# Sequence changes in a minibinder against a MerR family regulator

The target is a MerR family transcriptional regulator from Pseudomonadota.

Target sequence: MKIGELAQRTGLAASRIRFYESIGLLKLVERQANGYRSYPEQAVMVLNLITTAQQAGFSLDELRTLLPQDLSQWQHGKLLNTLQAKVKDIEALEQRLAQSKTHLLALIDEIESKPDDLDCAANARRVLSKMNLGEPSEAPKRAGKNSKRA

Starting binder sequence: SEDEDRAEDMLAELVSKWANGNKDEELFERLIDFAKEKGVARPLMALAREWLSMARGEGLKATEEALEEIIARFKERLGQ

All structures and binding outcomes here are computed predictions, and none has been checked by experiment.

## D5I/E58W

What happens when acidic residues in binder helices 1 and 3 become isoleucine and tryptophan?

D5I/E58W is predicted to bind more weakly, so the starting design remains the parent sequence. Binder D5 originally forms a salt bridge with target R18, while E58 pairs with target R16, hydrogen-bonds to Q54 and touches the target's L60. Neither replacement can form a salt bridge. The variant cannot be placed reliably on the target, and the effects of the two changes cannot be separated.

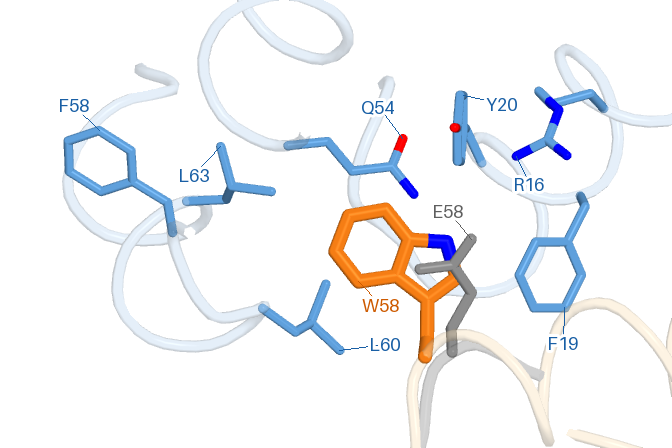
E58W near target R16, F19, Q54 and L60, with the old side chain gray, the new one orange and target residues blue. The close-ups each come from a single predicted structure, whose polar contacts are dashed; only those that persist from model to model count as bonds in the text.

## L60K

How does lysine fare in place of the leucine in the loop after binder helix 3?

L60K is a predicted loss and is dropped. The leucine rests against target F19, I23 and L60, whereas the lysine variant has no dependable bound arrangement. The likely cause is the cost of pressing a charged group against a hydrophobic patch.

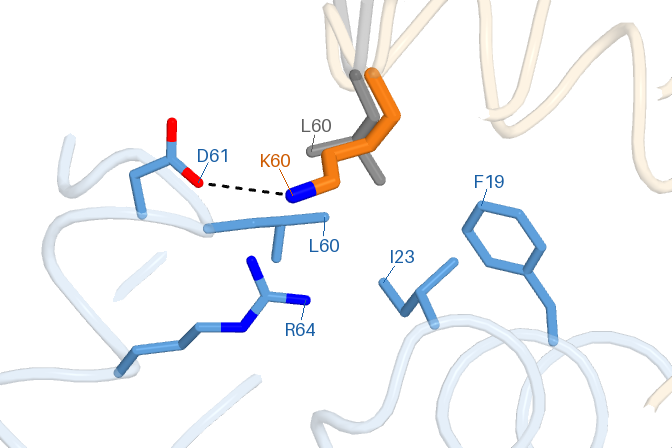
Binder L60K beside target F19, I23, L60, D61 and R64.

## E8A/E13D

What comes of shortening two glutamates in helix 1, to alanine and aspartate?

E8A/E13D is predicted to bind far more tightly and becomes the parent sequence. Binder position 8 gives up salt bridges with target R18 and R37, though the alanine still packs against R18. Position 13, previously without a consistent partner, now forms salt bridges with target R31 and R37.

Nearby, binder D9 loses target R31, binder S16 replaces A12 against target S22, and binder M54 leaves target S15. The helix may now present its negative charge where the arginines can use it better, but neither change can be credited alone.

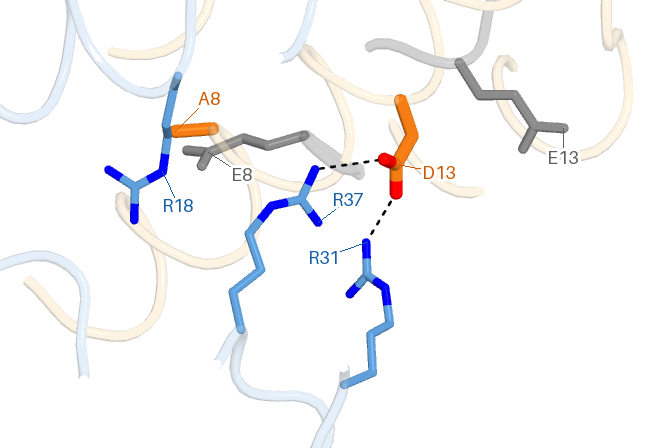
E8A/E13D with target R18, R31 and R37.

## D9L/D13P

What if the aspartates at binder positions 9 and 13 become leucine and proline?

D9L/D13P scores far below the parent sequence and is discarded. L9 still lies against target R37, but lacks the aspartate's salt bridges to R18 and R37 and the backbone hydrogen bond with R37. P13 loses the bridges to target R31 and R37, and binder E2 loses its hydrogen bond to target Y36. Lost charge pairing is a plausible cause, and proline may also distort helix 1.

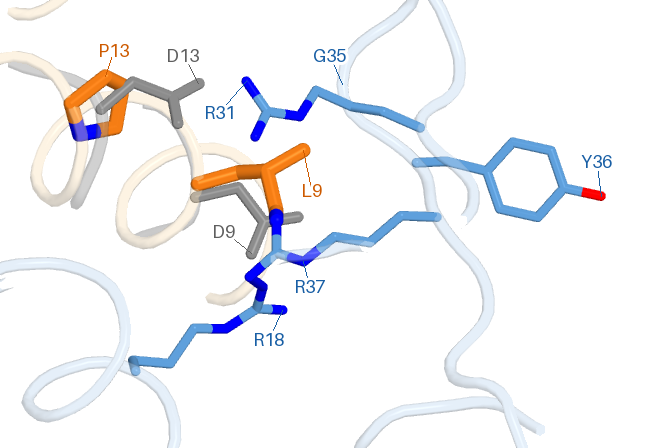
D9L/D13P among target R18, R31, G35, Y36 and R37.

## E2P

What does a proline do at the very start of helix 1?

E2P leaves predicted binding about the same, and the parent sequence stays. The glutamate's hydrogen bond and packing with target Y36 disappear, while binder W51 gains a hydrogen bond to target S15. The Y36 contact seems to contribute little, and helices generally accept proline in their first turn.

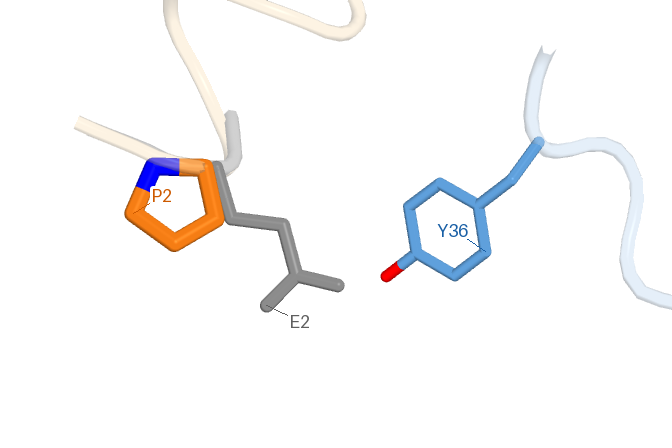
E2P next to target Y36.

## E58L

How does leucine compare with glutamate near the end of helix 3?

E58L is predicted to weaken binding, so E58 is retained. In this parent sequence the glutamate touches target L60. The leucine instead meets target F19, and the binder's own L60 trades contact with target D61 for target L60. These contacts do not clearly explain the loss.

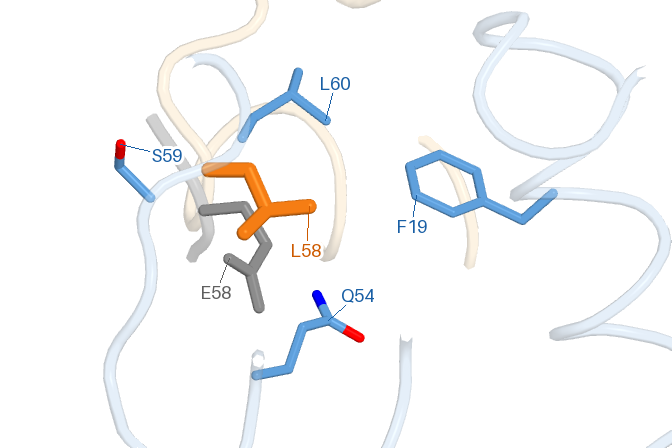
E58L with target F19, Q54, S59 and L60.

## D5S

Does it matter whether position 5 in helix 1 holds aspartate or serine?

D5S scores level with the parent sequence and is not carried forward. A hydrogen bond to target R18 replaces the salt bridge. The charge here appears dispensable, perhaps because binder D9 also pairs with R18.

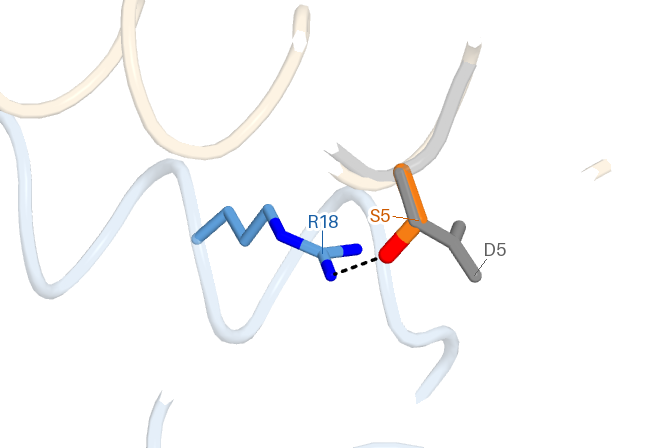
D5S beside target R18.

## A8G

What follows from removing the side chain at position 8 of helix 1?

By the model, A8G is about as likely to bind as the parent sequence, which keeps its alanine. Glycine only grazes target R18, but binder D5 adds a backbone hydrogen bond with that arginine, and binder L47 reaches target S15. The alanine's packing is probably either minor or offset by these additions.

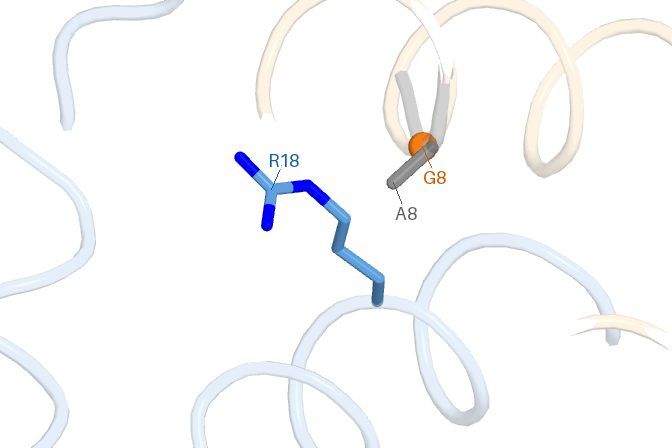
A8G beside target R18.

## D13P/M54R

How does proline in helix 1 combine with arginine in helix 3?

D13P/M54R brings a large predicted loss and is set aside. Binder P13 forfeits the salt bridges to target R31 and R37. Binder M54 lies against target R16 and F19; arginine keeps the F19 contact but puts a positive charge close to R16. Binder W51 also loses its hydrogen bond to the backbone of target S15.

Repulsion, lost pairing and helix strain could all contribute. Both steps containing D13P fare badly, which casts suspicion on it without isolating it.

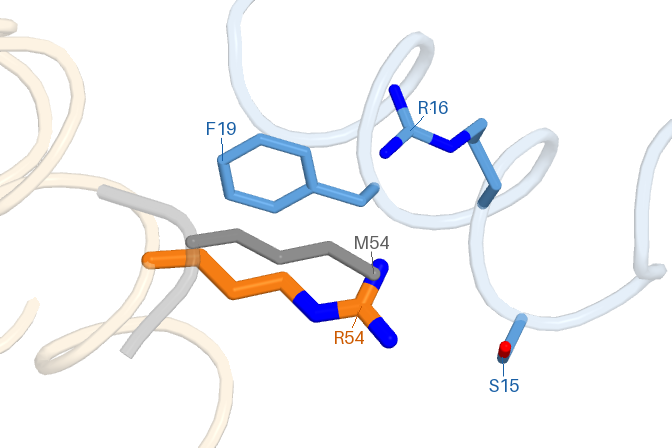
M54R near target S15, R16 and F19.

## W51Y

What is the effect of exchanging tryptophan for tyrosine in helix 3?

W51Y makes no appreciable difference to predicted binding, and W51 stays. Tyrosine still packs against target R18 and F19, but lacks the contact with target S22 and the hydrogen bond to the backbone of S15. This suggests that the shared aromatic packing matters more than the contacts particular to tryptophan.

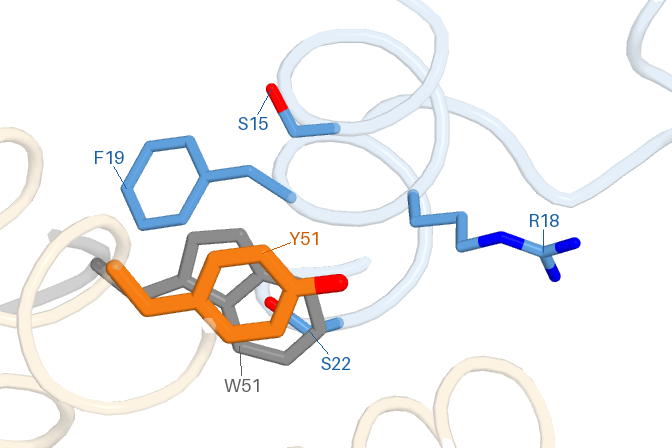
W51Y with target S15, R18, F19 and S22.

## E2V

How does valine fare at the start of helix 1?

E2V scores about even with the parent sequence and is not adopted. Valine cannot make the glutamate's hydrogen bond and only brushes target Y36. As with proline, giving up this contact seems to cost little.

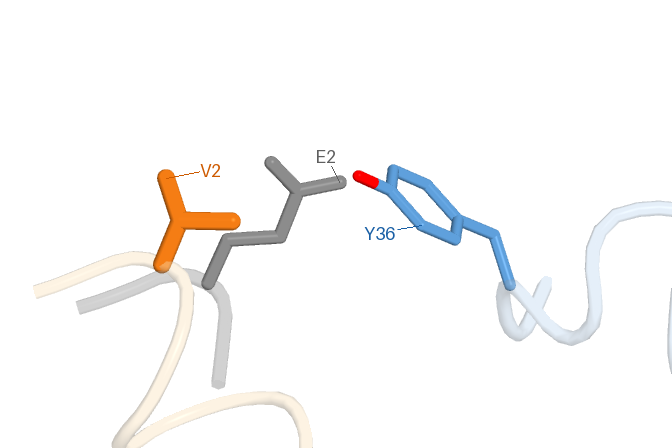
E2V next to target Y36.

## A12V

What happens when alanine 12 in helix 1 grows into a valine?

A12V is predicted to strengthen binding, and the variant becomes the parent sequence. Alanine scarcely reaches target R18, S22 and R37, whereas valine packs against R18, E21 and S22. Binder L47 also gains contact with target S15. The added methyl groups probably fill a small gap between the binder and target helices.

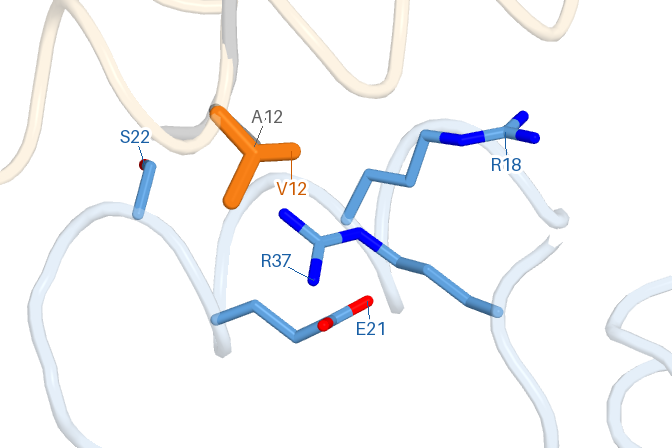
A12V among target R18, E21, S22 and R37.

## W51F

How does phenylalanine compare with the tryptophan in helix 3?

W51F is neutral in the prediction, so the parent sequence is unchanged. The ring preserves packing with target R18 and F19 but cannot hydrogen-bond to the backbone of target S15. Together with W51Y, this implies that an aromatic ring is sufficient here.

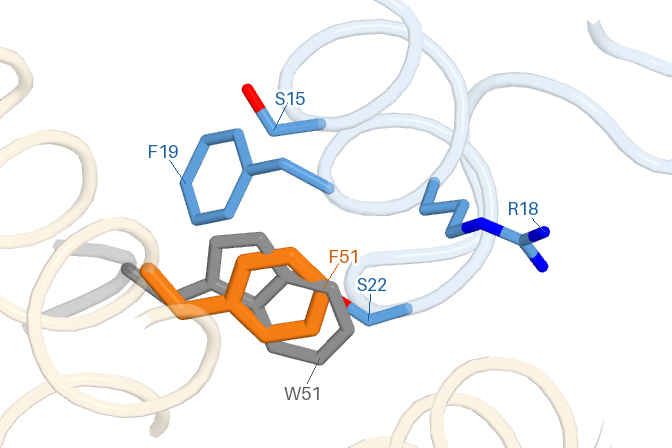
W51F with target S15, R18, F19 and S22.

## E2P/L27F

What does proline in helix 1 do alongside phenylalanine in helix 2?

E2P/L27F is predicted to bind about as tightly as the parent sequence, and neither change is kept. Binder P2 loses the hydrogen bond to target Y36 and makes only glancing contact. Position 27 has no consistent target contact with either side chain, which fits the lack of effect.

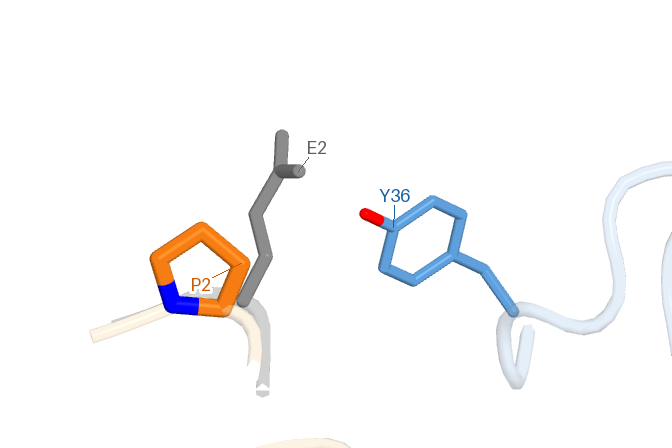
E2P beside target Y36.

## V12Y

What if position 12 in helix 1 carries tyrosine instead of valine?

V12Y is far less likely to bind, by the model, and valine stays. The valine sits against target R18, E21 and S22, but the tyrosine variant yields no trustworthy placement, so its contacts are unknown. Since valine scores above both alanine and tyrosine, the space probably fits a small branched side chain and is too tight for a large ring.

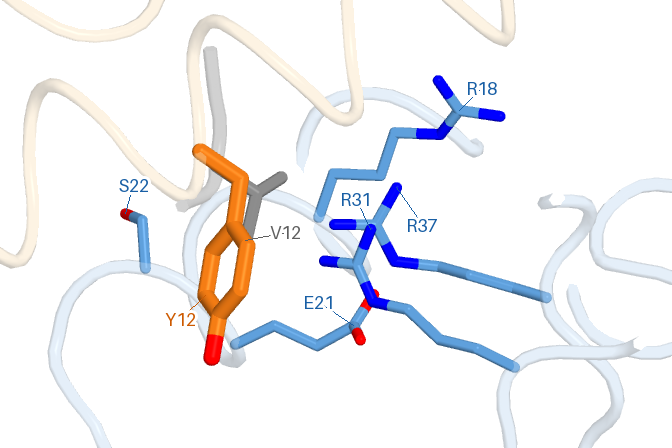
V12Y among target R18, E21, S22, R31 and R37.

## D5P

How does helix 1 respond to proline at position 5?

D5P gives neither a predicted gain nor a loss and is not taken up. The salt bridge with target R18 gives way to a faint contact. This agrees with D5S in suggesting that the bridge is optional, and proline may be tolerated because it lies near the start of the helix.

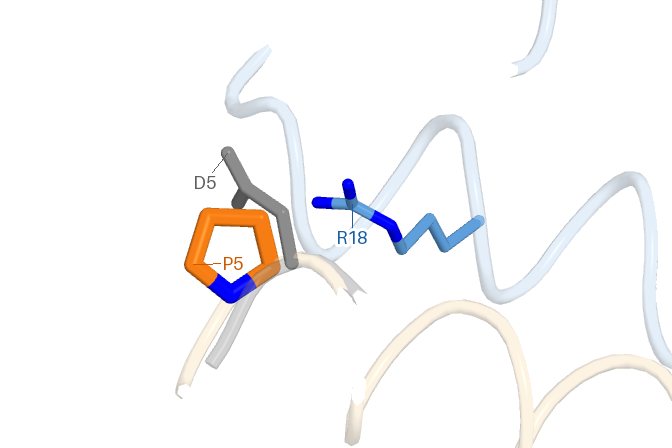
D5P beside target R18.

## E8A/A12V/E13D

Which design comes out best overall?

It carries E8A/A12V/E13D and is predicted to bind far more tightly than the starting design, with a confidently modelled interface.

Final binder sequence: SEDEDRAADMLVDLVSKWANGNKDEELFERLIDFAKEKGVARPLMALAREWLSMARGEGLKATEEALEEIIARFKERLGQ

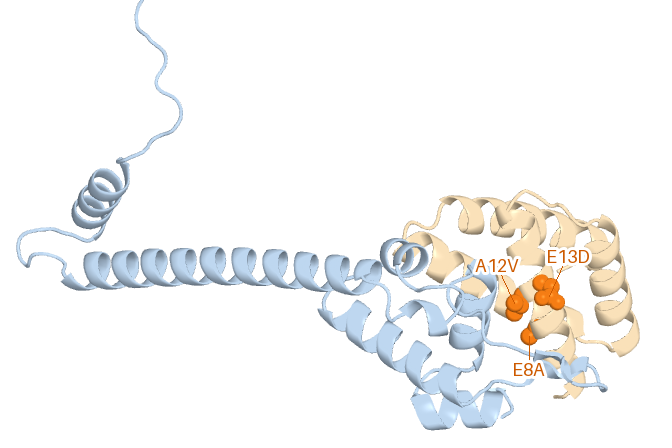
The whole final complex, with the target pale blue, the binder pale orange and the side chains that differ from the start as orange spheres.

## What does this target want from a binder?

The predictions favor well-placed acidic residues on helix 1, with binder D9 and D13 meeting target R18, R31 and R37. Between them, position 12 does best with a compact hydrophobic side chain, valine, against target R18, E21 and S22. Binder position 8 can be small, and positions 2 and 5 can give up their charge.

The rest of the modelled interface centres on target F19 and I23. Binder position 51 accepts tryptophan, tyrosine or phenylalanine against target R18 and F19, while binder M54, A55, L60 and T63 cover the hydrophobic patch. Glutamate is favored over leucine at binder position 58, for reasons the contacts leave unclear.

The predictions argue against a bulky ring at binder position 12 and lysine at 60. Less certainly, because those changes come in pairs, they also disfavor losing the acid at 9, proline at 13, tryptophan at 58, and a positive charge at 54 beside target R16.